The target is an antibiotic biosynthesis monooxygenase, or possibly one domain of it, from a Candidatus Sericytochromatia bacterium. Its binding site spans a helical stretch, the loop that follows and the adjoining strand.

Target sequence: MLTIINQLSVKPAYLDQVEAGFLEHLDLLKSCEGFCGFRFLKPIDESSACIVEVSWRDEAAFEAWKQSEHFKLSHANLGQFREAFTGPPKFGRFSVSADIPLKN

Starting sequence of the 69-residue minibinder: SEFERLMRALDRADASGDSDEIFRVIFAAFDFIGEMGADSPDARRIWDRALEVVDDYQERERREREASQ

Predicted complex (target, then binder):
Amino acid sequence: MLTIINQLSVKPAYLDQVEAGFLEHLDLLKSCEGFCGFRFLKPIDESSACIVEVSWRDEAAFEAWKQSEHFKLSHANLGQFREAFTGPPKFGRFSVSADIPLKN
Amino acid sequence: SEFERLMRALDRADASGDSDEIFRVIFAAFDFIGEMGADSPDARRIWDRALEVVDDYQERERREREASQ
């Protein structure tokens, strides 16, 4: 399983709006082949970045998503969030070596 | 350089107004940012230009919808 971690430099006043933007097309994202999970993490501490975590079955699934309708829709409105961001995102690709779900 | 080639591609895509070309180049811009690192000056410049291209795309879409009313 491949996990993409996207560290976003979001001004605190815009966190809810940015979150809403990421959730707008969630059903389409969930339908993507090889999609495994999505998390939006808001910082508790002022020094922390906002984190978007998306998990994919493998690298091929992630590469296919970059050509998908969800990719186009999610990036078509980036300009409306221009003032929310202070700079480019920092992102990384991670291989998931352990994944132990919590029981509810 | 890869930076200069990508900046020209962003300019051509913006001028064309073609959504498939625009999002193909936006894809390439984000890959460049990932490889160079977000703290790179070139990554900052690519990010800023990519946002302008997306803004221009959205403004063209808005005008076309208004013109069809």

All structures and binding outcomes here are computed, not measured. Each design edits the binder and is compared with the running best, initially the starting sequence, which has no reliably modelled position on the target.

## Design 1

Q: Is the G34E variant predicted to be a weaker or stronger partner for the target?

A: Stronger, it appears, and it becomes the running best. In the binder's second helix, Glu34 lies against target Phe91 and forms a salt bridge with target Arg93. Glycine has no side chain to offer either, so the glutamate plausibly helps anchor the binder on the strand.

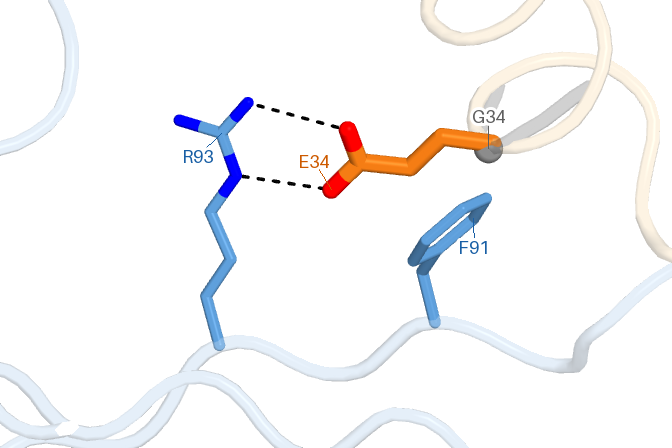
G34E beside target Phe91 and Arg93, with the old side chain in gray, the new in orange and target residues in blue. In every panel, a dashed line is a polar contact in that particular model; the text follows the consensus of the predictions, so the two can differ.

## Design 2

Q: If the binder carried F27V, would its predicted binding get stronger?

A: Yes, much stronger, and the edit is kept. Phe27, also in the second helix, rests against target Lys66, Gln67 and Phe71; Val27 keeps Lys66 and Phe71. Binder Gln58 also loses a hydrogen bond to the backbone of target Ala76. Lost contacts do not explain a gain, but the smaller side chain may let the helix sit more comfortably.

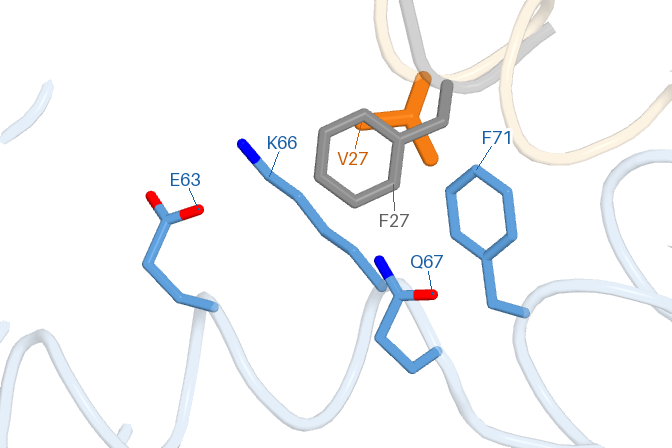
F27V with target Lys66, Gln67 and Phe71.

## Design 3

Q: Does I33Q+L51M+D55K weaken or strengthen modelled binding?

A: It weakens it greatly, so the edits are dropped. Gln33 only grazes target Phe91, where Ile33 packs. In the binder's third helix, Met51 keeps leucine's contacts with target Leu78 and Arg82, while Lys55 loosens the contact with target Gly79. Binder Ile26 and Val54 lose target His75, and binder Tyr57 loses target Ala76, though binder Phe30 gains target Phe71. The loosening is widespread, and no single edit can be blamed.

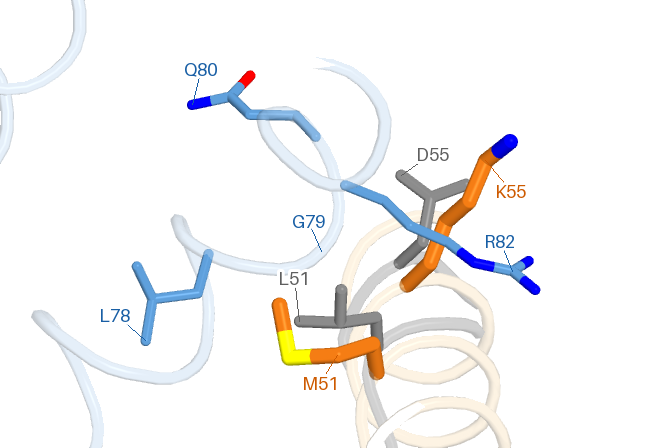
L51M and D55K near target Leu78, Gly79 and Arg82.

## Design 4

Q: After E35L, is the binder predicted to bind more or less avidly?

A: Apparently neither. Although it is next to binder Glu34, position 35 makes no lasting target contact as glutamate or leucine, so the added hydrophobicity presumably goes unused. The running best stands.

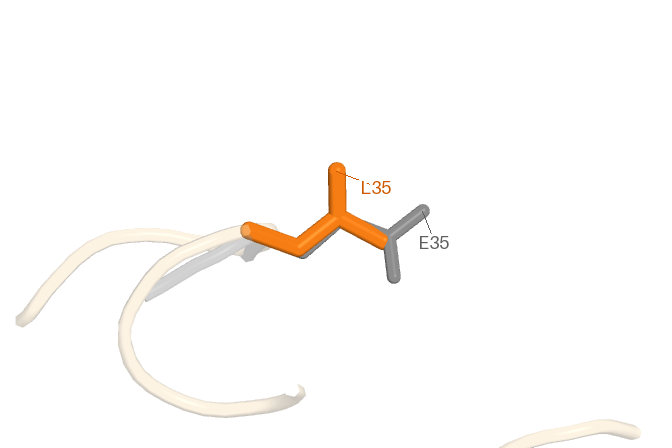
E35L, with no target residue close enough to draw.

## Design 5

Q: Does R44Q leave the predicted affinity intact?

A: Yes, about intact, and the edit is not kept. Arg44, early in the third helix, hydrogen-bonds to the backbone of target Thr86 and touches target Gly87 and Pro88. Gln44 retains only Pro88. Small contact gains and losses elsewhere may balance this, or the hydrogen bond may simply be dispensable.

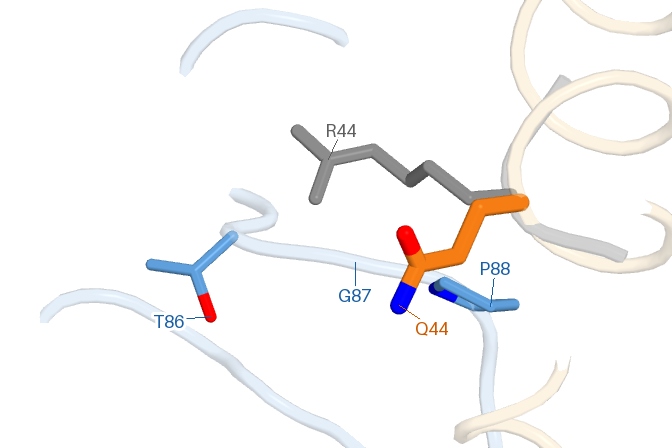
R44Q beside target Thr86, Gly87 and Pro88.

## Design 6

Q: Is I26V+E34D+V54I expected to keep, gain or lose binding?

A: It is likely to lose a great deal, and is discarded. Binder positions 26 and 54 both give up target His75, keeping target Phe71 and Ala76 respectively. Asp34 preserves the contacts with target Phe91 and Arg93, but binder Ile33 loses Phe91 and binder Gln58 loses its hydrogen bond to target Asn77. Even conservative edits can apparently disturb the fit, though their separate effects are unknown.

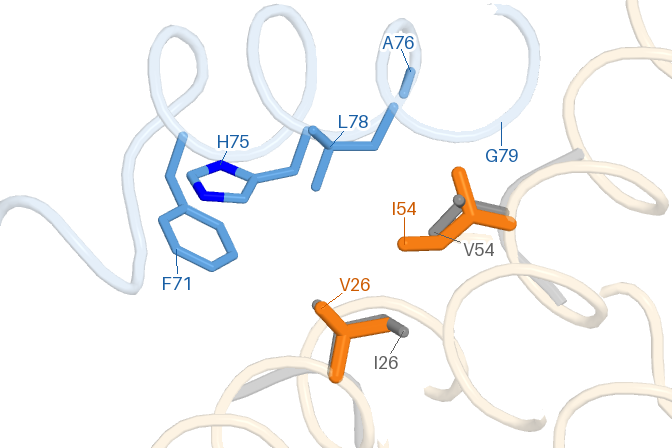
V54I and I26V around target Phe71, His75 and Ala76.

## Design 7

Q: Does A43R make a weaker or stronger partner in the model?

A: Weaker, it appears, so alanine stays. Ala43, in the third helix, just brushes target Pro88. Arg43 packs against it and hydrogen-bonds to the backbone of target Pro89. These added contacts do not explain the loss; perhaps a bulky, charged side chain is costly to fit against this loop.

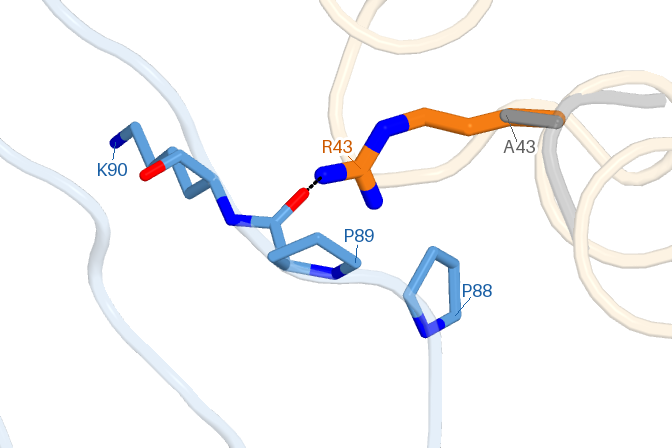
A43R near target Pro88, Pro89 and Lys90.

## Design 8

Q: With I33M, would predicted binding get stronger?

A: No, it would stay about the same, and the running best holds. Met33, in the second helix, gives up isoleucine's contact with target Phe91 and merely skims target Pro88. Binder Phe30 also loses target Leu78. The Ile33 contact therefore seems nonessential.

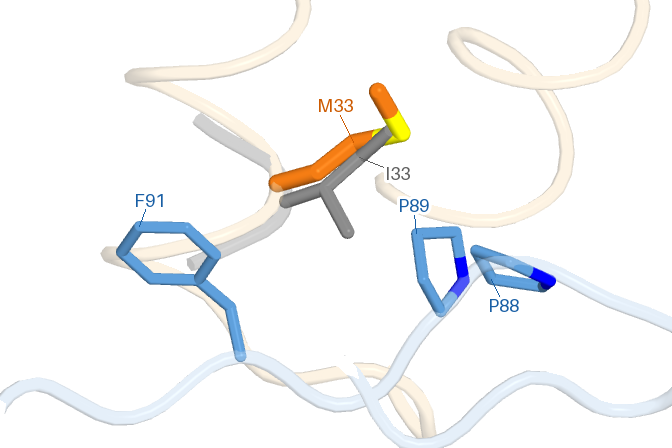
I33M with target Pro88, Pro89 and Phe91.

## Design 9

Q: Is F23R predicted to weaken or strengthen binding?

A: It weakens it, and is dropped. Phe23, in the second helix, lies across target Phe71, Lys72, His75 and Ala76. Arg23 keeps Phe71 and Lys72 but trades the others for hydrogen bonds to target Gln67 and the Lys66 backbone. An aromatic ring probably covers this patch better, and it brings no positive charge toward the target's lysines.

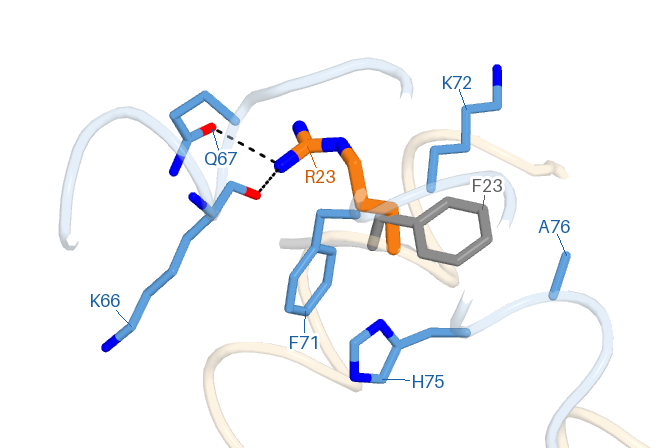
F23R among target Lys66, Gln67, Phe71, Lys72, His75 and Ala76.

## Design 10

Q: After V54L+D55L+Q58K, is the binder expected to bind more or less avidly?

A: More avidly, it seems, making this the running best. Along the third helix, Leu54 keeps target His75 and exchanges Ala76 for Leu78. Leu55 adds target Gln80 to aspartate's contact with Gly79. Lys58 preserves the hydrogen bond to target Asn77 but leaves Ala76. Binder Leu51 gains Gly79, while binder Phe23 and Ile26 lose His75. Better nonpolar packing is a plausible cause, but the credit belongs to the set.

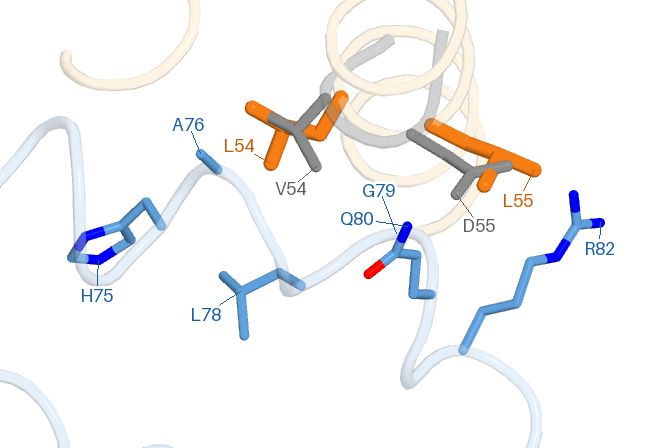
V54L and D55L facing target His75, Leu78, Gly79 and Gln80.

## Design 11

Q: Does I22V leave modelled affinity intact?

A: Yes, essentially. Neither isoleucine nor valine at this second-helix position holds a contact with the target, so removing a methyl group probably goes unfelt at the interface. The edit is not kept.

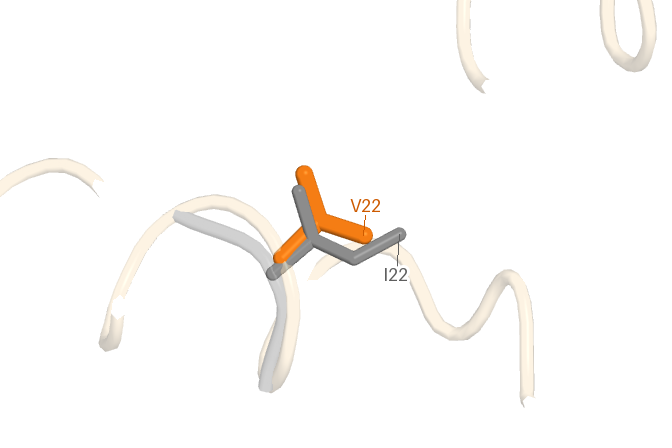
I22V, with no target residue near enough to show.

## Design 12

Q: Should we expect D18E to keep, gain or lose binding?

A: It is likely to keep it, and the running best is unchanged. Position 18 sits in a binder loop, and neither acidic side chain steadily reaches the target.

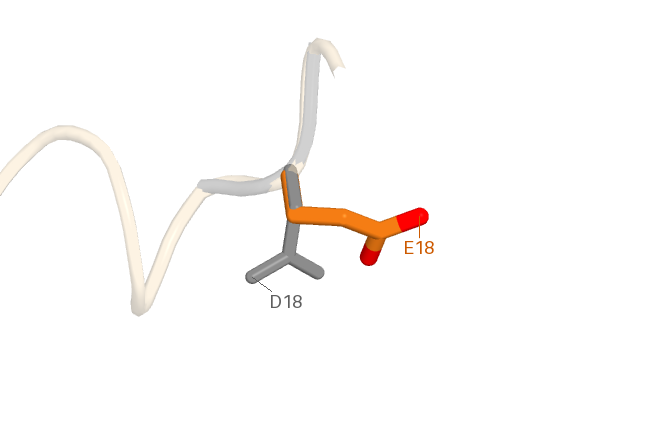
D18E, with no target residue in drawing range.

## Design 13

Q: Is P41D+D42E+R44K a weaker or stronger predicted partner?

A: Apparently neither, so it is set aside. Positions 41 and 42, at the start of the third helix, make no stable target contact before or after. Lys44 stays on target Pro88 but lacks arginine's hydrogen bond to the backbone of target Thr86. As with Gln44, that bond seems to matter little.

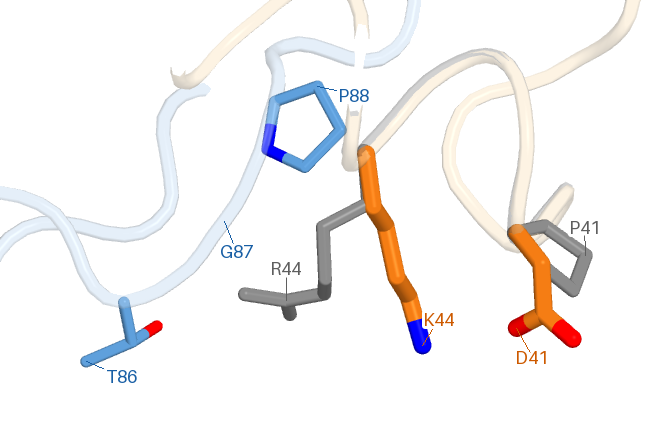
R44K and P41D, with target Thr86, Gly87 and Pro88.

## Design 14

Q: If the binder carried A38S+E52D+L55R, would modelled binding get stronger?

A: No, it would hold about level, and the edits are left behind. Ser38, in a binder loop, touches target Pro88 and Lys90 as alanine does. Position 52 only brushes target Arg82 with either acid. Arg55 keeps target Gly79, loses Gln80 and brings a like charge near Arg82. A new salt bridge between binder Asp48 and Arg82 may compensate.

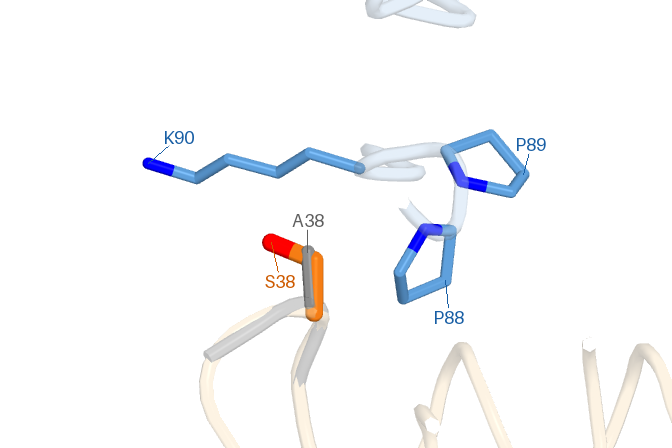
A38S beside target Pro88, Pro89 and Lys90.

## Design 15

Q: Does A43Y+R44Y+L51F weaken or strengthen predicted binding?

A: It weakens it sharply, and is discarded. Tyr43 packs on target Pro88 and hydrogen-bonds to the Pro89 backbone, much as Arg43 does. Tyr44 touches target Gly87 and Pro88 but loses the Thr86 hydrogen bond. Phe51 trades target Gly79 for Phe85, and binder Asp48 pairs with target Arg82. Meanwhile binder Phe30 and Ile33 lose target Phe91, and binder Glu34 loses its salt bridge to target Arg93. Together, the rings may lever the second helix away from the strand.

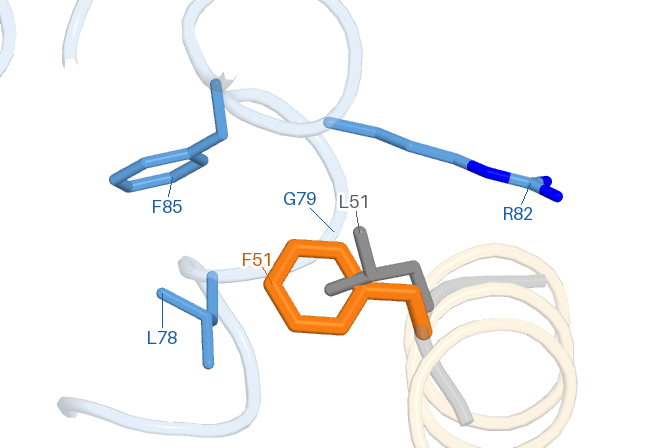
L51F with target Leu78, Gly79, Arg82 and Phe85.

## Design 16

Q: After I26A, does the modelled binder bind more or less avidly?

A: Less avidly, it seems, so isoleucine stays. Ile26 rests on target Phe71, whereas Ala26 has no steady hold on the target. Binder Phe23 regains target His75, and binder Phe30 gains target Phe71 while losing Phe91. This rearrangement apparently cannot replace the missing hydrophobic bulk.

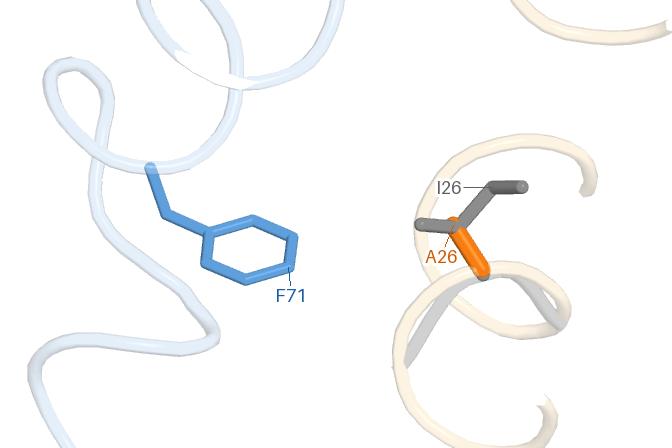
I26A opposite target Phe71.

## Design 17

Q: Does A43S leave the expected affinity intact?

A: Yes, about intact, and the running best stands. Like alanine, Ser43 only grazes target Pro88, which binder Ile33 now also contacts. Set beside the arginine and tyrosine designs, this suggests that position 43 suits a small side chain, polar or not.

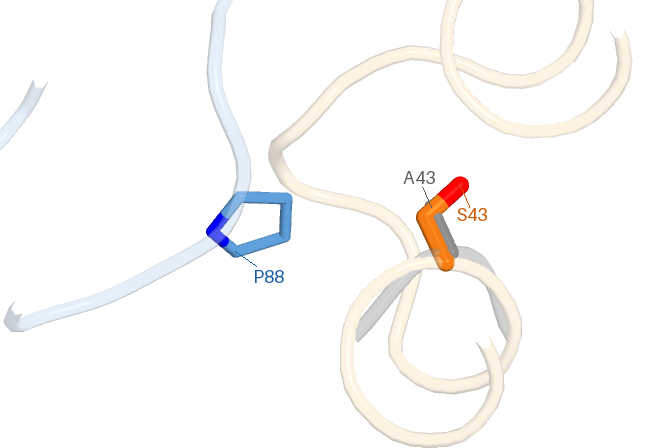
A43S next to target Pro88.

## Design 18

Q: Is D31N+E34K+L51F expected to keep, gain or lose binding?

A: It is likely to lose heavily, and is dropped. Asn31 reduces the salt bridge with target Lys66 to a hydrogen bond. Lys34 still touches target Phe91 but faces target Arg93 with a like charge. Phe51 adds target Phe85, yet binder Phe30 and Ile33 again lose Phe91, and binder Trp47 loses its hydrogen bond to the backbone of target Gly87. Lost charge pairing and crowding could both contribute.

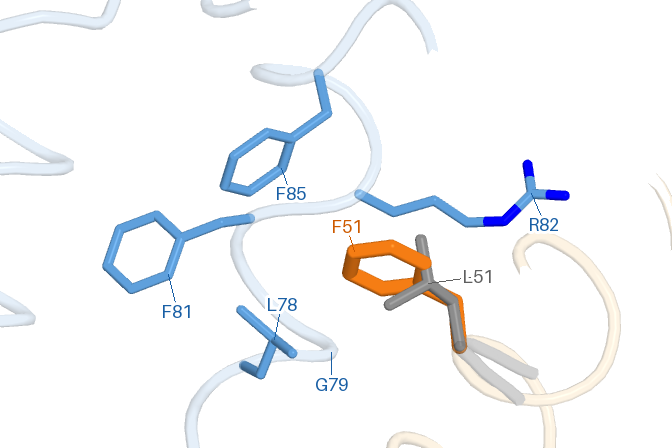
L51F among target Leu78, Gly79, Arg82 and Phe85.

## The overall best

Design 10 is the overall best, carrying F27V+G34E+V54L+D55L+Q58K. It has a confidently modelled interface and is predicted to bind far better than the start.

Final sequence: SEFERLMRALDRADASGDSDEIFRVIVAAFDFIEEMGADSPDARRIWDRALEVLLDYKERERREREASQ

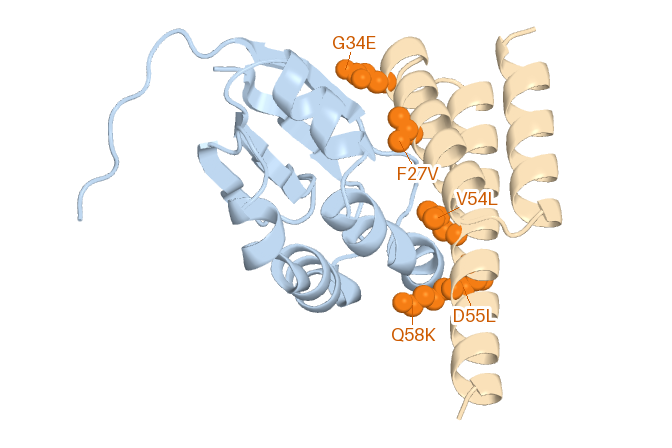
The whole final complex, with the target in pale blue, the binder in pale orange and side chains that differ from the start as orange spheres.

## What this target wants

The predictions favor a hydrophobic face bordered by acids. On the binder's second helix, aromatic Phe23, bulky Ile26 and compact Val27 cover target Phe71, while binder Phe30 spans target His75, Leu78 and Phe91. Binder Asp20, Asp31 and Glu34 pair with target Lys72, Lys66 and Arg93 respectively; of these, only Glu34 has its benefit shown by a lone edit.

On the third helix, the favored design lays Trp47 along the target's loop from Phe85 to Pro89. Binder leucines 51, 54 and 55 follow the target's helical surface from His75 to Arg82, with binder Tyr57 on target Ala76 and binder Lys58 hydrogen-bonded to target Asn77. Binder positions 18, 22, 33, 35, 41, 42 and 44 tolerate at least some change.

The predictions argue against arginine at binder position 23, alanine at 26, phenylalanine at 27 and a large side chain at 43. Replacing Leu51, or removing the negative charge at 31 or 34, also looks risky, though the evidence comes from combined edits.